# Nanobody edits at the interface with a DUF1653 domain-containing protein

Target, a DUF1653 domain-containing protein: MQPAAGIYRHYKGQRYRVLGTAHHSETMEPLVVYQALYGEHGLWVRPAAMFCETVELEGEPIPRFALEQADSDDTPDNPSTGTSS

Starting nanobody (numbered sequentially, not by an antibody scheme): QVQLQESGGGLVQAGGSLTLSCAVSGLTLSNYVMGWFRQAPGKEREFVAAIQWRGGSTYYTDSVKGRFTISRDNAKNTVFLQMNSLKPEDTAVYYCAADLDGSFHNANEVTGYDYWGQGTQVTVSS

This is the structural model for those sequences.
């Protein structure tokens, strides 16, 4: 699973930019590459499945990261259907 | 209901050892970070150690490296803090905490944790 690049809101309220998904060169595990939009703006990776999980907070399932704004280049409106692109 | 219960605190002489436990109920510990913090009288709560449940990676504050070991038991949903070579400055209330994010983003910050235990007193006499 590869989450779209774009701006995500973590369930604790802070925002991150997903840059894309890489593969671990030895295990083939997909790893989401993302950057904090707060603090030191650190660059992070984590397994894509974990990035996309829901967590249970007070018994309520919520997404760990919720997509707020996809980067336009990750939207496949153009390459699969467009002749004018 | 999520509950974190610390146990194992008490009075110990300097140089001694003590094992703290933190039992977790109401929460499945698969992709979480568990942490230990401590608060000495007149001081702010400070980070001691953290463990990523999935991978078992650990982080420690400098003053406890080589003396304290954080570990977990998956089957019992329990986190441990083995404290060796205890010093009087280790005297504090020790708190267990859980972070549902599952990464070390803010693992050394109080605000990085979603759930907290009530604390257990550790007193190290000289």
């Amino acid at each position: 699973m590869q989450p779209a690049a774009g701006i995500y809101r973590h369930y604790k309220g802070q925002r991150y930019r997903v840059l894309g998904t890489a593969h671990h060169s030895e295990t083939m595990e997909p790893l989401v590459v993302y950057q904090a939009l707060y603090g030191e703006h650190g660059l992070w990776v984590r397994p894509a499945a974990m990035f996309c999980e829901t967590v249970e907070l007070e018994g309520e399932p919520i997404p760990r990261f919720a997509l707020e704004q996809a980067d336009s280049d990750d939207t496949p409106d153009n390459p699969s259907t467009g002749t004018s692109s | 209901q999520v509950q974190l219960q610390e146990s194992g605190g008490g009075l110990v002489q300097a140089g001694g050892s003590l094992t703290l436990s933190c039992a977790v109920s109401g929460l499945t510990l698969s992709n979480y970070v568990m942490g230990w913090f401590r608060q000495a009288p007149g001081k702010e709560r400070e980070f001691v150690a953290a463990i990523q449940w999935r991978g078992g990676s650990t982080y420690y504050t400098d003053s406890v490296k080589g003396r304290f070991t954080i570990s977990r038991d998956n089957a019992k949903n329990t986190v441990f803090l083995q404290m060796n070579s205890l010093k009087p400055e280790d005297t504090a209330v020790y708190y267990c905490a859980a972070d549902l994010d599952g990464s070390f983003h803010n693992a050394n910050e109080v605000t990085g944790y979603d759930y907290w235990g009530q604390g257990t007193q550790v007193t190290v006499s000289s």

The structures and binding effects described here may be plausible, but all were computed and none was measured.

## CDR3 and the target's aromatic and basic residues

The first variant combined G55S in CDR2 with H105G in CDR3, and the modelled interface improved. Position 55 had no lasting target contact in either form. H105 had packed against target Y16, Y34 and W44 and hydrogen-bonded to Y34, W44 and R46, whereas glycine only grazed W44. These lost contacts did not explain the gain. Both edits entered the baseline.

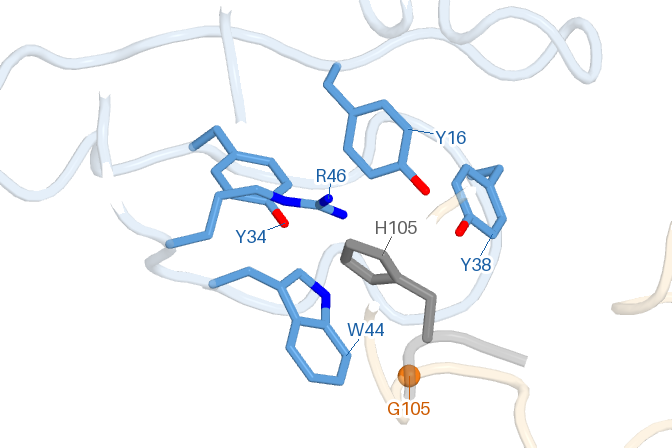
H105G near target Y16, Y34, W44 and R46, with the old side chain gray, the new one orange and target residues blue. In every panel, a dashed line is a polar contact in that particular model; the discussion ignores those that don't recur across predictions.

T28H with D114T was computed to be highly unfavorable, and no reliable pose emerged. T28 in CDR1 had only brushed target E56, but D114 in CDR3 had packed and hydrogen-bonded with target Y11 and formed a salt bridge with K12. Threonine could not supply that charge, a possible cause.

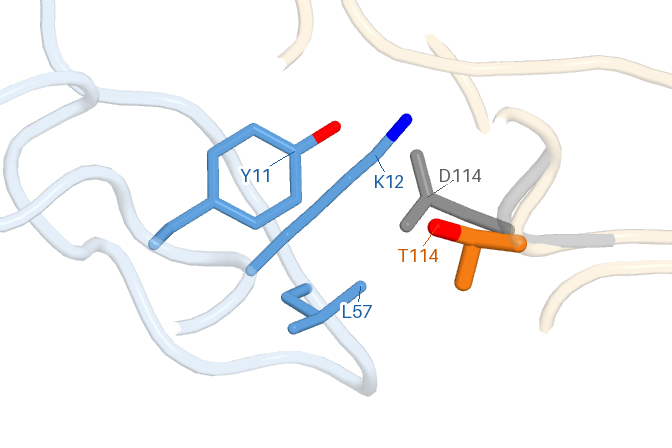
D114T overlaid on the earlier pose, beside target Y11, K12 and L57.

The CDR3 edits D99G, L100F, D101F and S103E came out far behind in the prediction, with the binding mode unresolved. In the baseline, D99 paired with target K12, L100 packed on target Y11 and V55, and S103 lightly touched target R46 and M50. D101 formed a salt bridge with target R46, a hydrogen bond to H10, and backbone hydrogen bonds to Y11, R46 and R64. Removing both aspartates probably left this basic surface poorly matched.

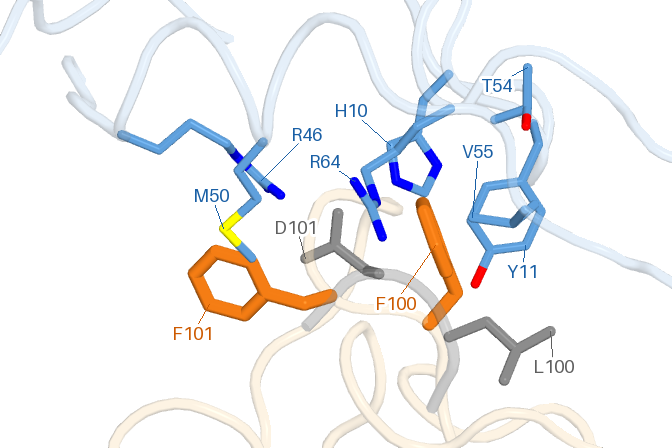
L100F and D101F overlaid on the earlier pose, near target H10, Y11, R46, V55 and R64.

## The target's Y11, V55 and L57 surface

With R54N and L100Y, the modelled interface deteriorated sharply and the nanobody could not be placed with confidence. R54 in CDR2 had lacked a stable partner. L100, besides its packing, had made backbone hydrogen bonds to target Y11 and R64, which a bulky tyrosine may have disturbed.

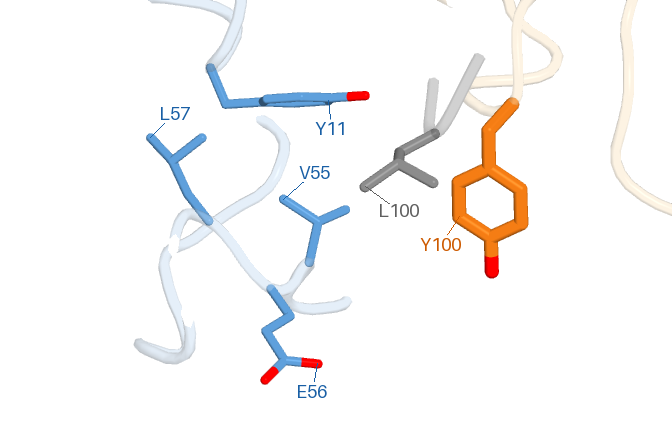
L100Y beside target Y11, V55 and L57.

The variant carrying L100G and D114F was expected to be a much weaker binder and had no dependable pose. Glycine removed the side chain that lay against target Y11 and V55, while phenylalanine could reproduce neither the hydrogen bond to Y11 nor the salt bridge to K12.

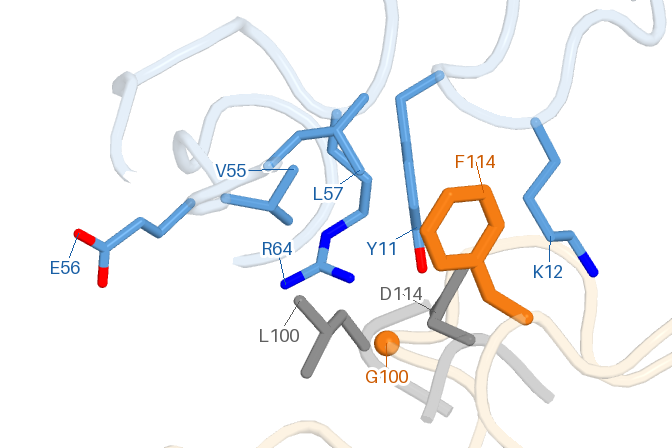
L100G and D114F near target Y11, K12, V55 and L57.

T28V and Y115V together fell far behind in the prediction, leaving the pose uncertain. T28 had been peripheral, but Y115 in CDR3 had packed on target L57 and hydrogen-bonded to the E58 backbone. Valine may have been too short to reach L57.

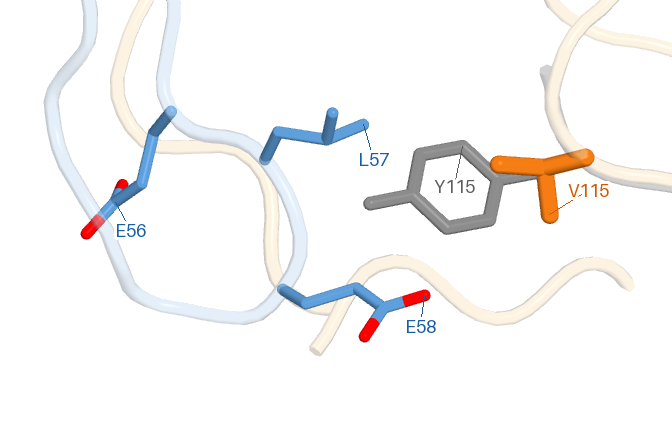
Y115V overlaid on the earlier pose, beside target E56, L57 and E58.

Pairing T28N with L100W was computed to be strongly unfavorable, and no convincing complex formed. Given how little T28 touched the target, the likelier cause was a large indole in the space leucine had filled against target Y11 and V55.

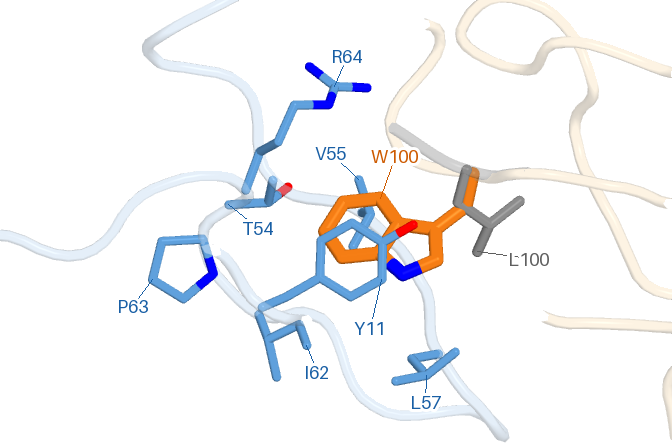
L100W among target Y11, V55, L57 and R64.

Y32V in CDR1, with N106T, G112A and Y115F in CDR3, came out ahead in the prediction. Position 32 had no persistent contact before or after, and position 106 lost a faint contact with target Y38. A112 kept the backbone hydrogen bond to target K12. F115 still packed on target L57 but, lacking a hydroxyl, lost the bond to E58, suggesting that the ring mattered more. Binder D114 also lost its salt bridge. The contacts offered no clear reason for the gain, and all four edits were carried forward.

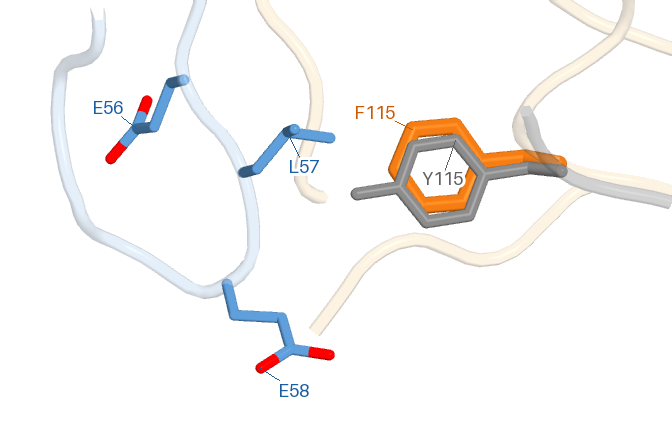
Y115F beside target E56, L57 and E58.

## The CDR3 aspartates and the neighboring CDR1 contact

R54L, D99G, D101S and G102D made the modelled interface deteriorate severely, with no trustworthy pose. R54 had been unengaged and G102 had just touched target M50, but the salt bridges from D99 and D101 to target K12 and R46 were no longer possible. An aspartate at 102 apparently could not compensate.

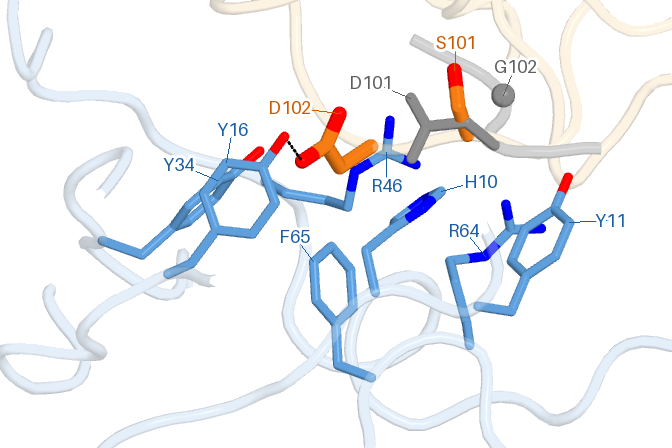
D101S and G102D near target H10, Y11, R46 and R64.

N31V with D101W was expected to give a far weaker binder, and its placement was uncertain. N31 in CDR1 had packed on target M50 and E53, hydrogen-bonded to E53 and bonded through its backbone to R64. Valine removed its polar side chain, while tryptophan put uncharged bulk where D101 had engaged target H10 and R46.

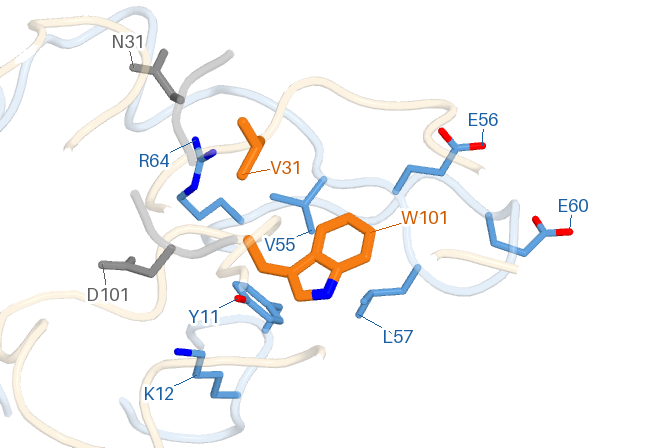
D101W and N31V overlaid on the earlier pose, with target Y11, K12, V55 and R64.

The prediction put N31R with L100F far behind the baseline, without a credible pose. Arginine could in principle have paired with target E53, but it also brought positive charge near R64. Phenylalanine replaced a leucine that by now packed on target L57 as well as Y11 and V55. Either edit could have been responsible.

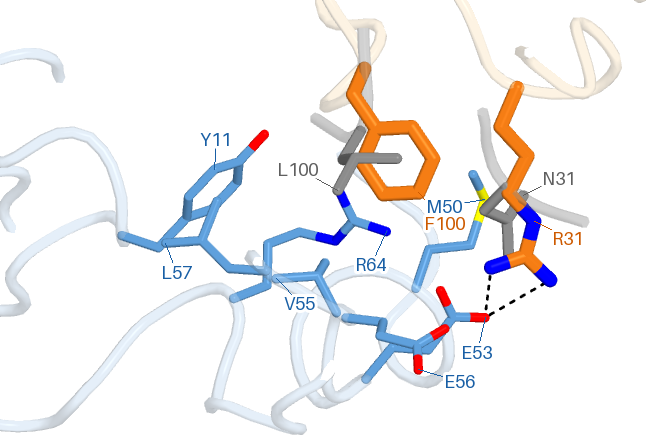
L100F and N31R near target Y11, M50, E53, V55, L57 and R64.

Although chemically conservative, L100M and D114E were computed to be very unfavorable. M100 kept leucine's packing and added target E56, but lost the backbone hydrogen bond to Y11. E114 retained its contacts with target Y11 and regained the K12 salt bridge. Elsewhere, binder D101 gained packing on target Y11 and a salt bridge to R64, while binder N31 lost its bond to R64. The added contacts thus brought no net benefit, perhaps because backbone bonding mattered more.

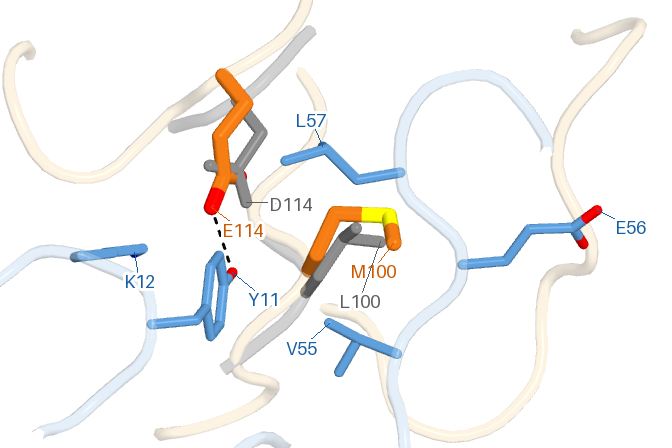
L100M and D114E beside target Y11, K12, V55, E56 and L57.

For N31A, D101G, S103D and D114E, the modelled interface deteriorated greatly and no pose was well supported. Alanine could not hydrogen-bond to target E53, and glycine removed the carboxylate that had met target H10 and R46. Extra charge at 103, where serine had been hydrogen-bonding to R46, did not rescue the variant, nor did a longer acid at 114.

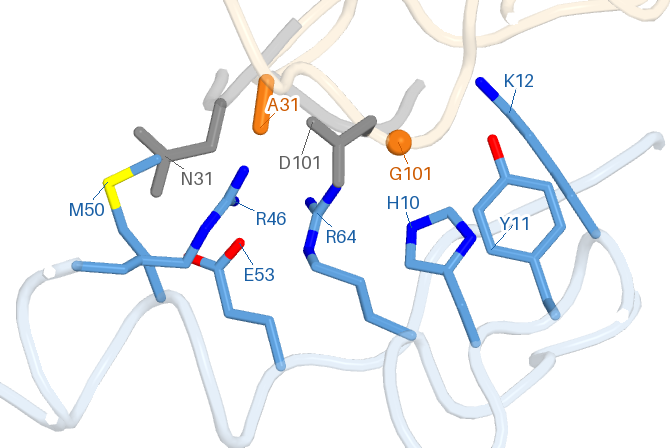
D101G and N31A near target H10, R46, M50, E53 and R64.

## Binder positions 31, 100 and 105

L100F combined with G105V came out well behind in the prediction, by a large margin. V105 packed on target W44, which glycine had only skimmed. F100 kept its contacts with target V55, L57 and R64 but lost both the packing and the backbone hydrogen bond with Y11. As with methionine, a weakened hold on Y11 was a plausible cause.

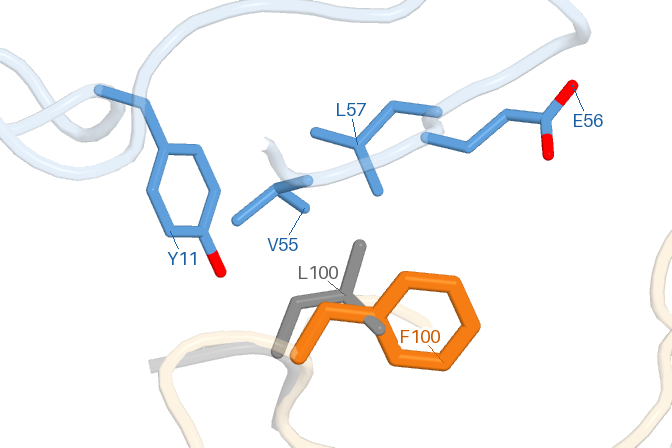
L100F beside target Y11, V55, E56 and L57.

D99A with L100D yielded a much weaker expected binder whose pose remained undetermined. Shifting the acid along by one residue removed the partner of target K12 and put charge where leucine had met Y11, V55 and L57, a largely nonpolar surface ill suited to a carboxylate.

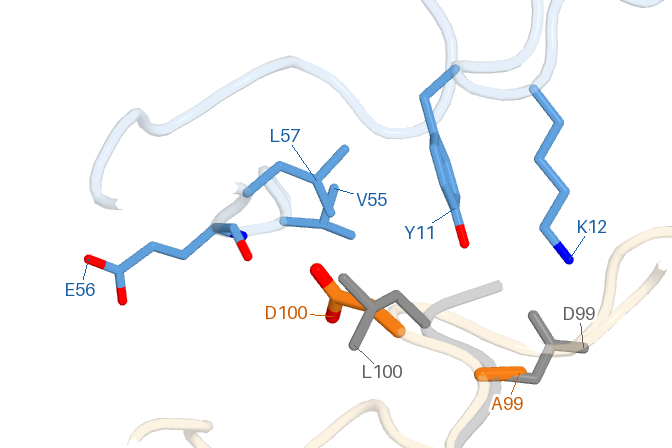
L100D and D99A overlaid on the earlier pose, near target Y11, K12, V55 and L57.

N31G with G105Q was computed to be favorable. Q105 packed on target W44 and hydrogen-bonded to Y16 and Y34, its flexible amide perhaps suiting these hydroxyls better than the original histidine ring had. G31 gave up the contacts with target M50 and E53 but kept the backbone bond to R64, and binder R54 now formed a salt bridge with E53. Either change could have contributed, and both joined the baseline.

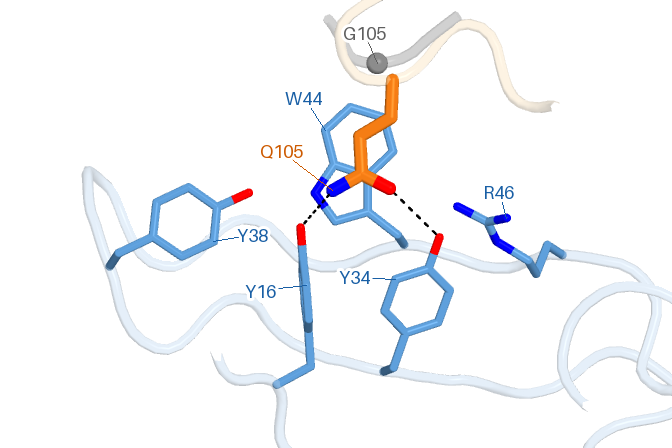
G105Q among target Y16, Y34, Y38, W44 and R46.

With G31Y, L100W, G102S and D114Y, the modelled interface deteriorated drastically, and no reliable pose was found. G102 had made only slight contact with target M50. The other edits put large rings at positions that had bonded to target Y11 or R64, probably crowding that site.

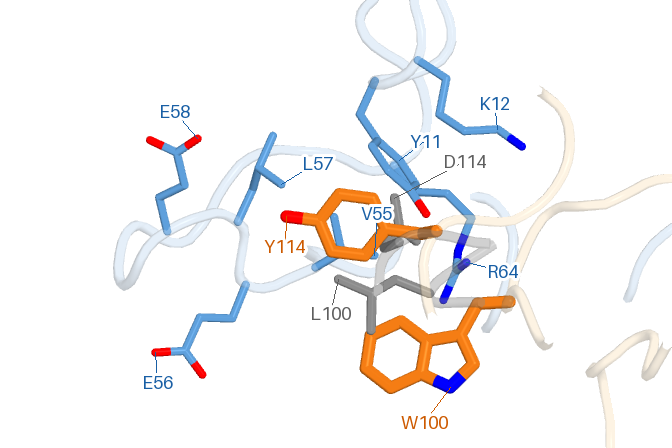
L100W and D114Y near target Y11, K12, V55, L57 and R64.

## The resulting interface

The best design carried N31G, Y32V, G55S, H105Q, N106T, G112A and Y115F. It came out far ahead of the start in the prediction, with a confidently modelled interface.

Final sequence: QVQLQESGGGLVQAGGSLTLSCAVSGLTLSGVVMGWFRQAPGKEREFVAAIQWRSGSTYYTDSVKGRFTISRDNAKNTVFLQMNSLKPEDTAVYYCAADLDGSFQTANEVTAYDFWGQGTQVTVSS

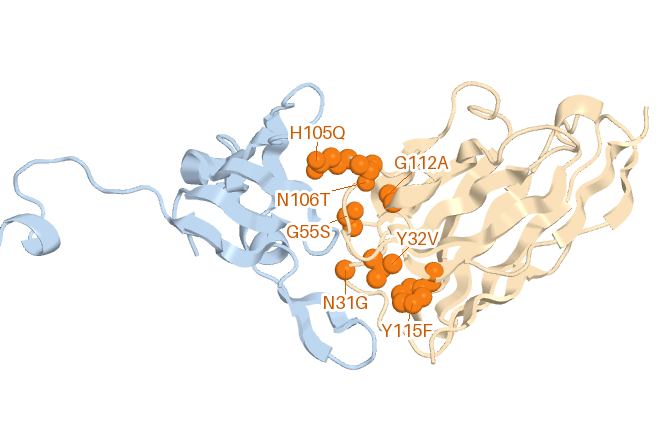
The whole final complex, with the target pale blue, the binder pale orange and side chains that differ from the start as orange spheres.

Because edits always came in groups, the preferences at individual positions are inferences. The predictions favored an interface carried by CDR3, with aspartates at binder 99 and 101 facing target K12 and H10/R46. Between them they favored leucine at 100, packed on target Y11, V55 and L57, with its backbone bonded to Y11 and R64. Serine at 103 and aspartate at 114 supplied hydrogen bonds to target R46 and Y11.

Around this core, the predictions favored glutamine at binder 105 for the target's Y16, Y34 and W44, and an aromatic ring at 115. Small residues at 31 and 112 bonded through their backbones to target R64 and K12, and arginine at 54 paired with target E53. The changes to avoid were replacing L100, removing or shifting the CDR3 aspartates, and adding bulk around target Y11 and R64, all of which appeared only in variants predicted to bind far more weakly.